# Minibinder substitutions against histone acetyltransferase HPA2

The target is histone acetyltransferase HPA2 from Bacillales.

Target sequence: MELQSFNQSYQHLINEYQLVESQLKFTGHPRECLKLASNSRTPILAIVEGKLVTYFDLHQQEGVAPYSDNCNAILVRAFSTEVNEQGKGYAKQALQLLPAYVQKNFPHINEIVLAVNVANTAAQNLYKKCGFKDYGVRRQGPKGELIVMSFLF

Starting binder: SERERIAGMSAEEQEREFRARVRAFPIDKEHVAVAELRKLFPKLTISQLKFYAREENKARKRAAQ

Here is the predicted structure of the unmutated complex.
Amino acid sequence: MELQSFNQSYQHLINEYQLVESQLKFTGHPRECLKLASNSRTPILAIVEGKLVTYFDLHQQEGVAPYSDNCNAILVRAFSTEVNEQGKGYAKQALQLLPAYVQKNFPHINEIVLAVNVANTAAQNLYKKCGFKDYGVRRQGPKGELIVMSFLF
Amino acid sequence: SERERIAGMSAEEQEREFRARVRAFPIDKEHVAVAELRKLFPKLTISQLKFYAREENKARKRAAQ
Repeated sequence: MELQSFNQSYQHLINEYQLVESQLKFTGHPRECLKLASNSRTPILAIVEGKLVTYFDLHQQEGVAPYSDNCNAILVRAFSTEVNEQGKGYAKQALQLLPAYVQKNFPHINEIVLAVNVANTAAQNLYKKCGFKDYGVRRQGPKGELIVMSFLF
Repeated sequence: SERERIAGMSAEEQEREFRARVRAFPIDKEHVAVAELRKLFPKLTISQLKFYAREENKARKRAAQ
């Protein structure tokens, strides 16, 4: 598995990427997420054998500010796995590669942050297995209370 | 009370007190230490607490080598 930032050569992989309605309830499709890309928000593609299996954005500054007062933190958001590639461990693989990717490409970052609904115990357990920890930080999200989890370098 | 005593400390004194208390937790439980202790230290932000605990535990790991 390779983590890559988006460029136009990957547009066809984004166009073919499929999510079901139950996934779209909690996250946007990558084609819509790409419209939000900016200097502070970087689309990341997890690619296996030329196929886009997992997508997320890394969001600095204004994106992470609601969850942390650490100006050197980066937020993982819009995380999804392609519908036909679920159950193969790709989400875990991407999250396990993420710290090294961040150190290489964002060397000023000292913390990776994500927010997960308190009801989503499966995602919470996955993040814990990948080195994210619950320091007791909570926020209110549009769909209920969020646990803010951190990976500290 | 202990909470009132600590709340009366300067932020610098609160940092020293927090780092000392973190050492009562297992090194791999820094997140538990932060979550349990945070209300005692009103002059420290949650980000400060997380990184103070991380720094303290890195020092503990080095001393154990």

All structures and binding outcomes here come from computation, and none has been measured.

## Arginine in place of Phe51

Phe51, on the binder's fourth helix, rests against the target's Asn110, Glu111 and Leu152. The substitution is predicted to strengthen binding greatly, and this mutant becomes the running best.

Arg51 still lies against Leu152 and adds hydrogen bonds to the target backbone at Asn110 and Phe153. Arginine probably suits this spot because its stem can pack while its tip donates hydrogen bonds, which a phenyl ring cannot do.

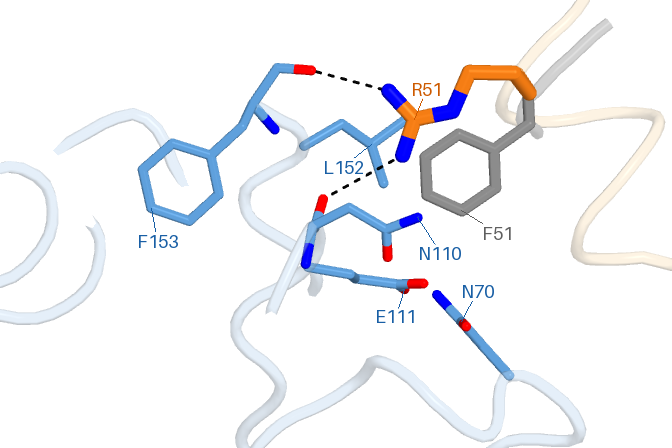
Arginine (new, orange) in place of Phe51 (old, gray), near target Asn110, Glu111, Leu152 and Phe153 (blue). Here and below, any dashes link polar atoms that lie close in one sampled model; some don't hold up in repeat predictions, and the text doesn't count them.

## Lysine in place of His31

His31, on the binder's third helix, sits against the target's Lys133, Asp134 and Tyr135. This mutant is a far poorer predicted binder than the running best and is dropped.

No reliable complex emerges. A flexible lysine may fit less well than the flat ring, and it brings positive charge near Lys133.

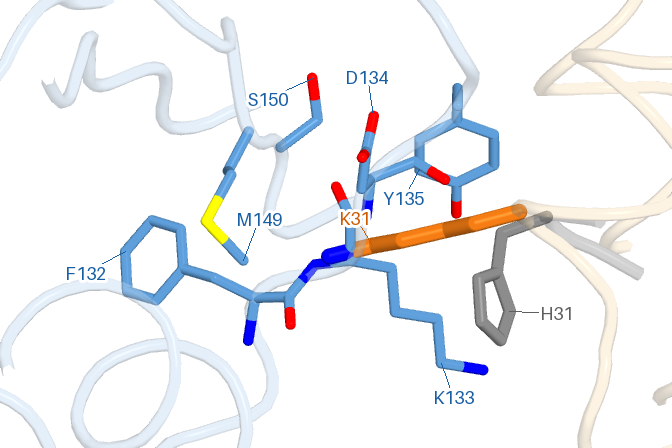
Lysine in place of His31, overlaid on the earlier pose near target Lys133, Asp134 and Tyr135.

## Threonine in place of Phe25, serine in place of Thr45, tyrosine in place of Asn57

Binder loop residue Thr45 grazes the target's Asp69, while Phe25 and Asn57 make no lasting target contact. Predicted binding is essentially unchanged, so the running best stays.

The new residues are just as peripheral, which probably explains the tolerance.

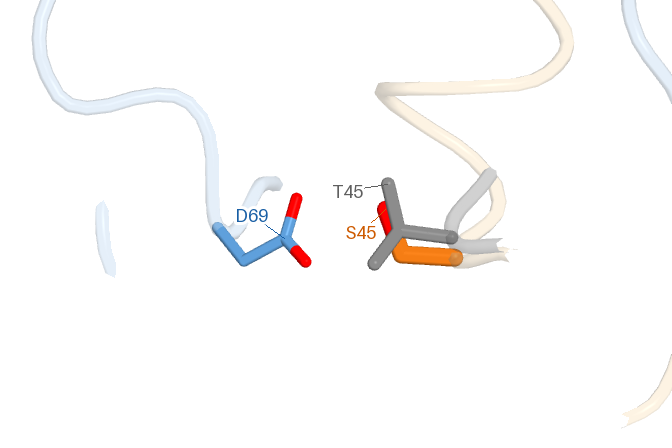
Serine in place of Thr45, beside target Asp69.

## Isoleucine in place of Val34, tyrosine in place of Ala35, histidine in place of Thr45

The binder's Val34 leans on target Tyr135, Ala35 shares a backbone hydrogen bond with that tyrosine, and Thr45 brushes target Asp69. The mutant underperforms badly in silico and is discarded.

Its placement is uncertain. Extra bulk where the backbones meet could cause crowding, but no single substitution can be blamed.

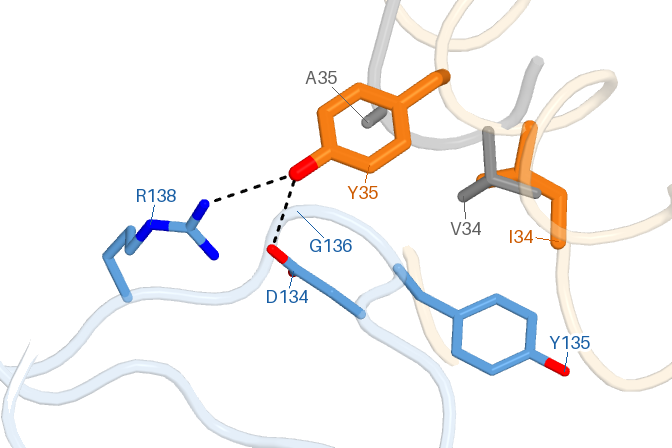
Isoleucine in place of Val34 and tyrosine in place of Ala35, near target Asp134, Tyr135 and Gly136.

## Histidine in place of Arg38

Arg38, on the binder's third helix, hydrogen-bonds to the backbone of target Gly136. Predicted binding holds about level, and the running best is kept.

His38 has no persistent target contact, suggesting that this hydrogen bond is dispensable.

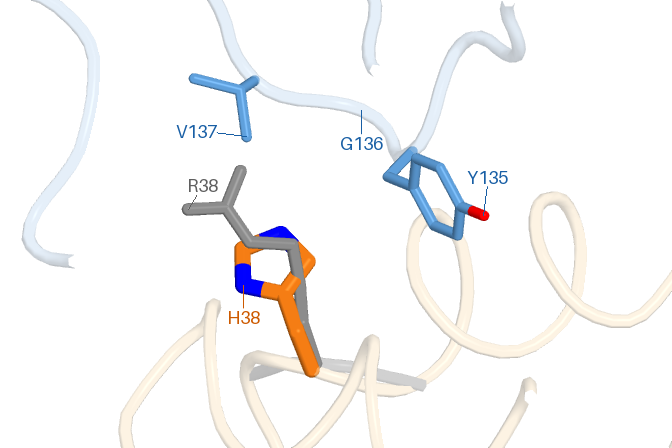
Histidine in place of Arg38, near target Tyr135, Gly136 and Val137.

## Tyrosine in place of Asn57

Asn57, on the binder's fourth helix, has no regular partner on the target. The mutant performs much like the running best in silico and is not adopted.

Tyr57 finds no partner either, and backbone hydrogen bonds shift elsewhere with little net effect.

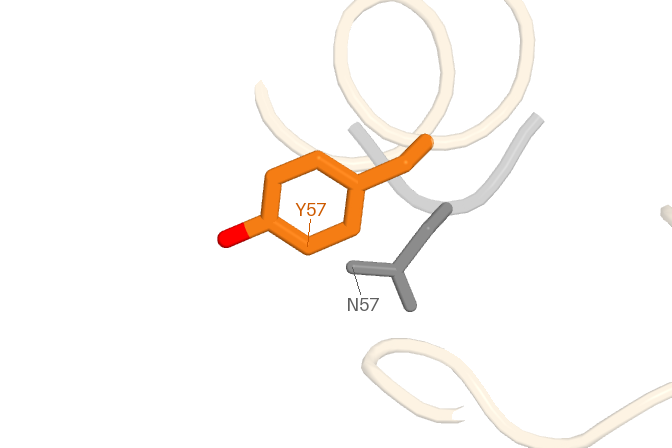
Tyrosine in place of Asn57, with no target residue close enough to draw.

## Proline in place of Glu30, methionine in place of Ile46, lysine in place of Arg51

The binder's Glu30 forms a salt bridge with target Lys133, Ile46 touches target Val137, and Arg51 bonds to the target backbone. Together the substitutions are predicted to weaken binding sharply, and none is kept.

Met46 still reaches Val137, but Pro30 and Lys51 both disengage. Proline may disturb the helix, and lysine lacks arginine's broad hydrogen-bonding tip, though their effects cannot be separated.

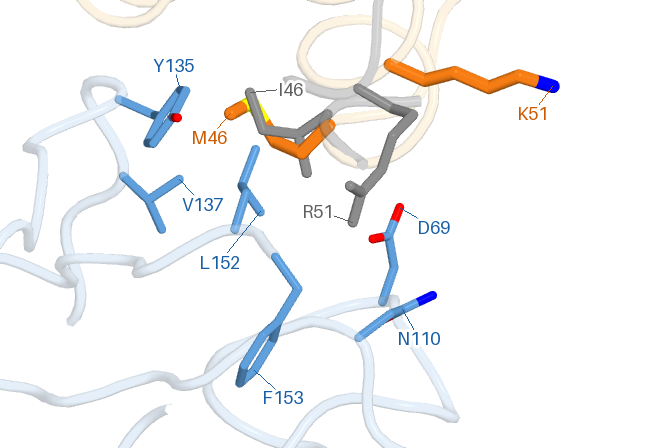
Methionine in place of Ile46 and lysine in place of Arg51, near target Asn110, Val137, Leu152 and Phe153.

## Glycine in place of Asp28, phenylalanine in place of Arg51, glutamine in place of Arg54

Binder Asp28 skims target Lys133, while Arg51 and Arg54 both engage the target's last residues, Leu152 and Phe153. A far poorer predicted binder results, and the running best stands.

No dependable pose is found. Undoing the earlier gain at position 51 plausibly contributes, but the starting design docks with phenylalanine there, so the other substitutions probably matter too.

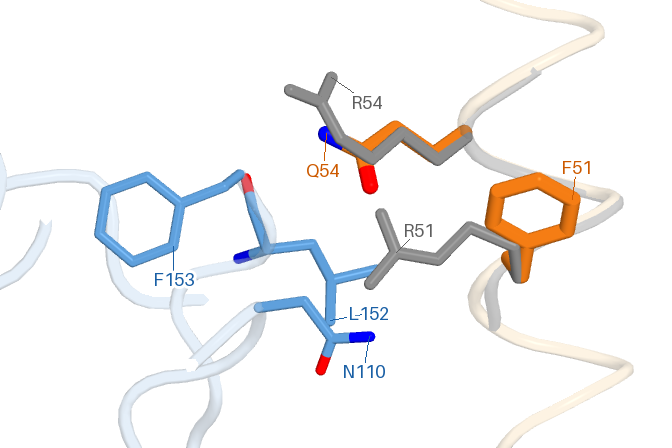
Phenylalanine in place of Arg51 and glutamine in place of Arg54, overlaid on the earlier pose near target Asn110, Leu152 and Phe153.

## Leucine in place of Lys50

Lys50, on the binder's fourth helix, forms a salt bridge with target Glu111, hydrogen-bonds to Ser150 and lies along Tyr135. Leucine is predicted to weaken binding severely and is rejected.

The binder no longer docks convincingly. A branched, oily side chain likely fits poorly here and leaves the polar partners unsatisfied.

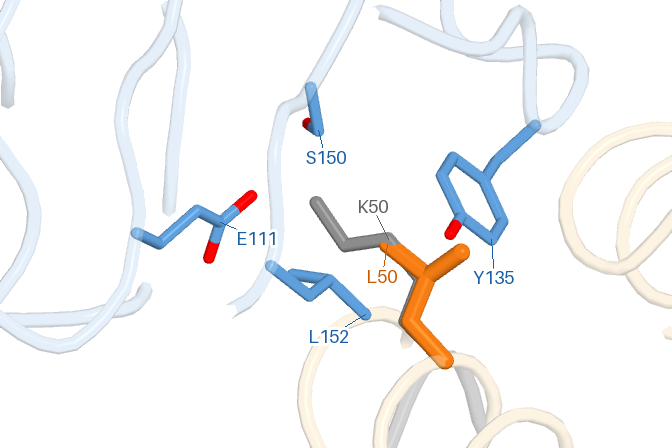
Leucine in place of Lys50, overlaid on the earlier pose near target Glu111, Tyr135 and Ser150.

## Glycine in place of Arg38

Binder Arg38 reaches the backbone of target Gly136. This mutant plainly underperforms in silico and is set aside.

Gly38 loses that contact, and the backbone bond between binder Ala35 and target Tyr135 disappears. Since histidine gave up the Gly136 bond without penalty, the likelier cause is glycine loosening the helix.

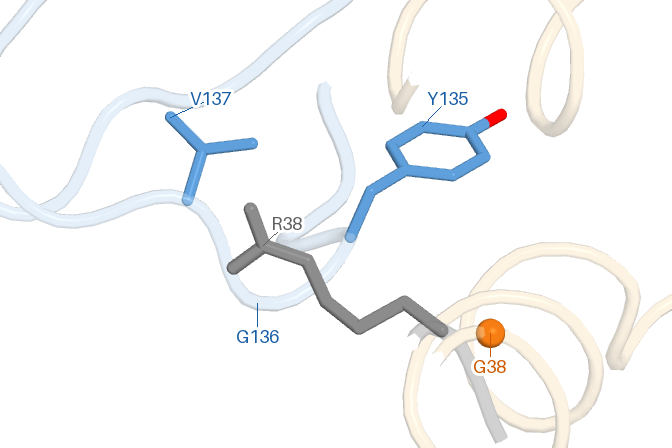
Glycine in place of Arg38, near target Tyr135, Gly136 and Val137.

## Arginine in place of Glu30, valine in place of Ile46, glutamate in place of Lys50

The binder's Glu30 and Lys50 pair with target Lys133 and Glu111 respectively, and Ile46 meets target Val137. Predicted binding weakens drastically, leaving the running best in place.

The complex cannot be modelled reliably. Both salt bridges would become like-charge pairs, so repulsion is a reasonable explanation, with valine's share unknown.

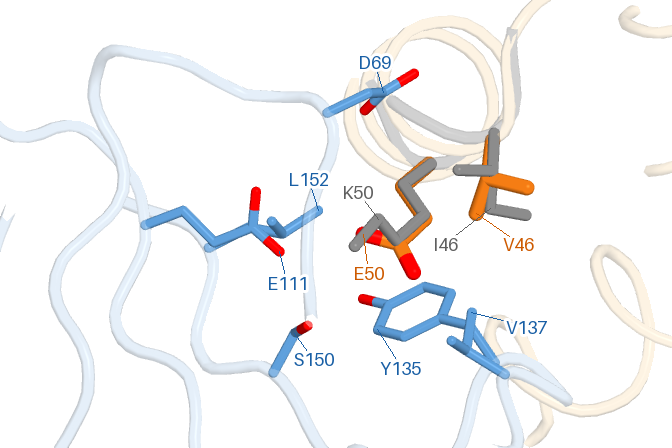
Valine in place of Ile46 and glutamate in place of Lys50, overlaid on the earlier pose near target Glu111, Tyr135 and Val137.

## Leucine in place of Arg21, threonine in place of Leu37, histidine in place of Arg54

Binder Arg21 and Leu37 make no consistent target contact, while Arg54 presses on target Leu152 and Phe153 and hydrogen-bonds to their backbone. The mutant clearly outperforms in silico and becomes the running best, with all three substitutions carried forward.

His54 keeps the same contacts, Leu21 and Thr37 stay off the target, and binder Glu30 now also packs against target Lys133. These small differences do not readily explain the gain.

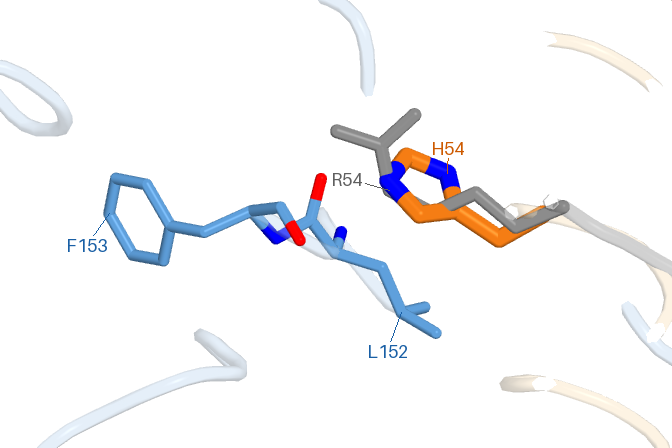
Histidine in place of Arg54, beside target Leu152 and Phe153.

## Asparagine in place of Ile46

Ile46, early in the binder's fourth helix, makes a hydrophobic contact with target Val137. The mutant is a much poorer predicted binder and goes no further.

It has no trustworthy pose. A polar amide is probably a poor neighbor for valine, and asparagine may also destabilize the helix.

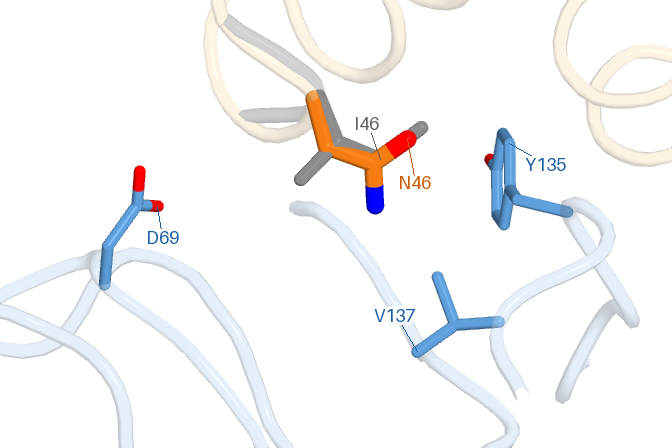
Asparagine in place of Ile46, overlaid on the earlier pose near target Asp69, Tyr135 and Val137.

## Threonine in place of Asp28, alanine in place of Val34, lysine in place of Arg51

Binder Asp28 lightly touches target Lys133, Val34 rests on target Tyr135, and Arg51 spans target Asn110, Leu152 and Phe153. In silico the combination underperforms heavily, so it is dropped.

Docking is again uncertain. Both mutants carrying Lys51 fare badly, hinting that charge alone is insufficient, although neither isolates that substitution.

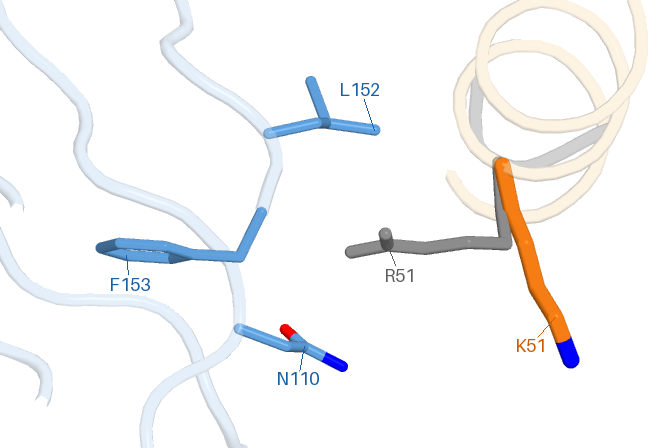
Lysine in place of Arg51, overlaid on the earlier pose near target Asn110, Leu152 and Phe153.

## Lysine in place of Asp28, alanine in place of Glu30, alanine in place of His54

Binder Asp28 grazes target Lys133, Glu30 pairs with that lysine, and His54 holds target Leu152 and Phe153. These substitutions are predicted to weaken binding greatly and are not retained.

Lys28 remains marginal, Ala30 loses the salt bridge, and Ala54 keeps only its packing against Leu152. Losing polar anchors on both helices probably accounts for the decline.

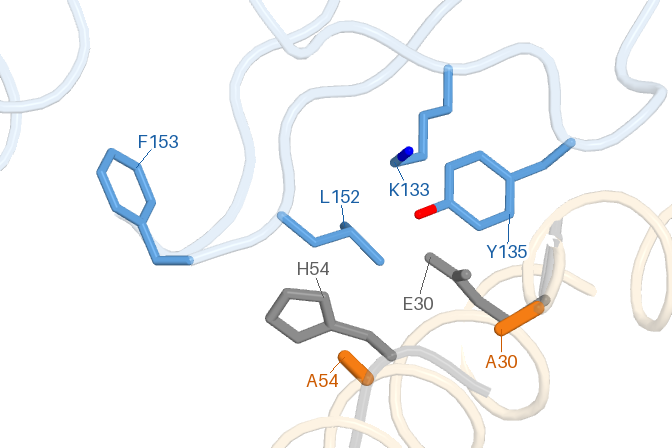
Alanine in place of both Glu30 and His54, near target Lys133, Tyr135, Leu152 and Phe153.

## Arginine in place of His54

Binder His54 packs and hydrogen-bonds at target Leu152 and Phe153. Restoring the original arginine gives a far poorer predicted binder, so histidine stays.

No convincing complex forms. Histidine evidently matters alongside binder Leu21 and Thr37, but arginine docked well before those arrived. The preference seems to depend on context, and the contacts do not say why.

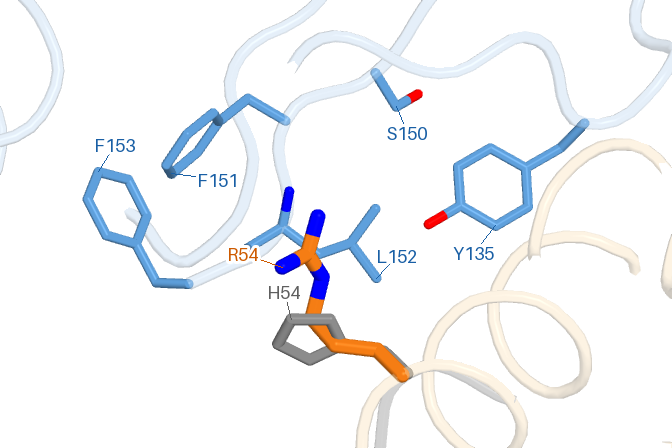
Arginine in place of His54, overlaid on the earlier pose near target Leu152 and Phe153.

## Methionine in place of Val34

Binder Val34 sits on target Tyr135. Predicted binding barely moves, and the running best keeps valine.

Met34 also packs on the tyrosine. The binder gains hydrogen bonds to target Asp69 and Asn70 while its Ile46 leaves target Val137, changes that may offset each other.

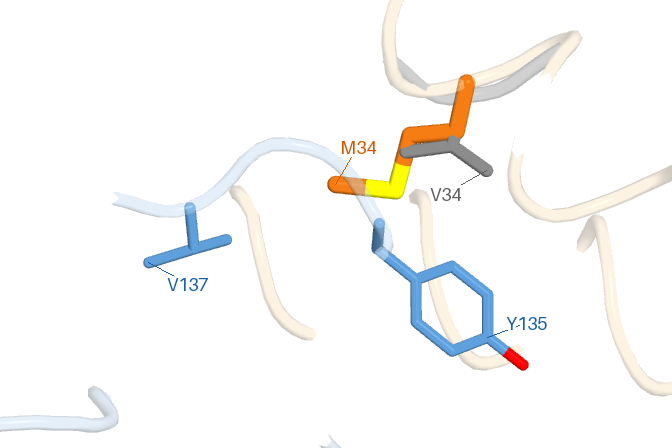
Methionine in place of Val34, near target Tyr135 and Val137.

## Tryptophan in place of Lys50

Binder Lys50 links target Glu111, Tyr135 and Ser150. The mutant underperforms by a wide margin in silico and is discarded.

Its pose is unreliable. The large ring cannot replace the salt bridge and probably crowds the site.

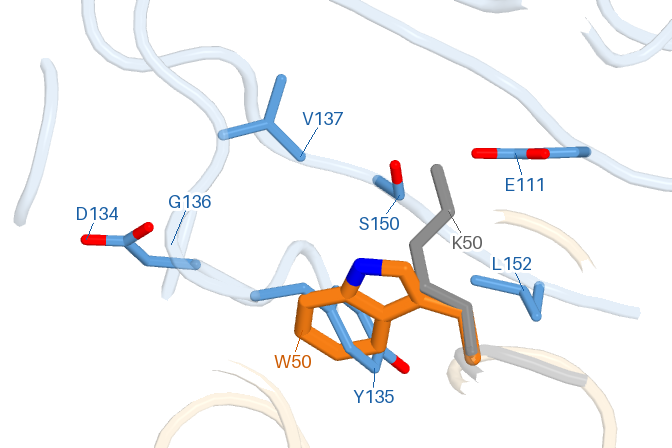
Tryptophan in place of Lys50, overlaid on the earlier pose near target Glu111, Tyr135 and Ser150.

## Aspartate in place of Glu30, alanine in place of Lys50, glutamine in place of Asn57

Binder Glu30 and Lys50 form salt bridges with target Lys133 and Glu111, and Asn57 now just brushes Lys133. The mutant is a plainly poorer predicted binder and is not kept.

Asp30 preserves its salt bridge and Gln57 stays marginal. Ala50 touches target Tyr135 but loses Glu111 and Ser150, the likeliest cost, though not an isolated one. The pose survives, perhaps because alanine is too small to crowd anything.

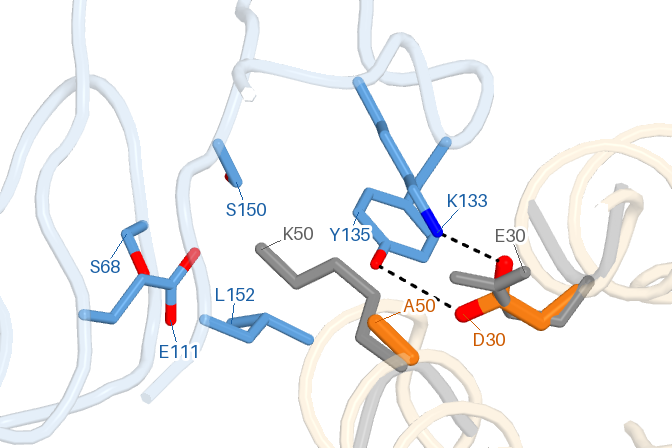
Aspartate in place of Glu30 and alanine in place of Lys50, near target Glu111, Lys133, Tyr135 and Ser150.

## The overall best design

The best design carries leucine in place of Arg21, threonine in place of Leu37, arginine in place of Phe51 and histidine in place of Arg54. It far outperforms the starting binder in silico, with a confidently modelled interface.

Final binder: SERERIAGMSAEEQEREFRALVRAFPIDKEHVAVAETRKLFPKLTISQLKRYAHEENKARKRAAQ

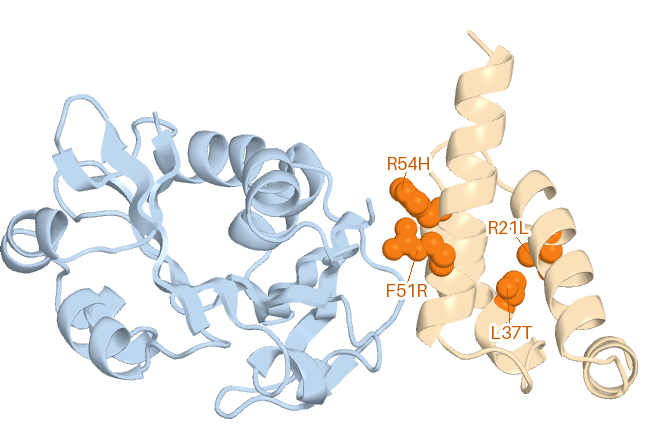
The final complex, with the target pale blue, the binder pale orange and the substituted side chains as orange spheres.

## What this target wants from a binder

On the binder's fourth helix, the predictions favor lysine at 50 for target Glu111 and Ser150, and arginine at 51 for the target backbone at Asn110 and Phe153. They also favor hydrophobic isoleucine at 46 beside target Val137 and, in the final background, histidine at 54 against target Leu152 and Phe153.

On the third helix, they favor histidine at 31 along target Lys133 to Tyr135, and valine or methionine at 34 on Tyr135. An acid at 30 facing Lys133 and a small residue at 35 also look useful, though both rest on combined substitutions. Binder positions 25 and 57 appear permissive.

The predictions argue against lysine at 31, glycine at 38, asparagine at 46, bulky hydrophobic residues at 50, and reversing the charges that meet the target's Lys133 and Glu111.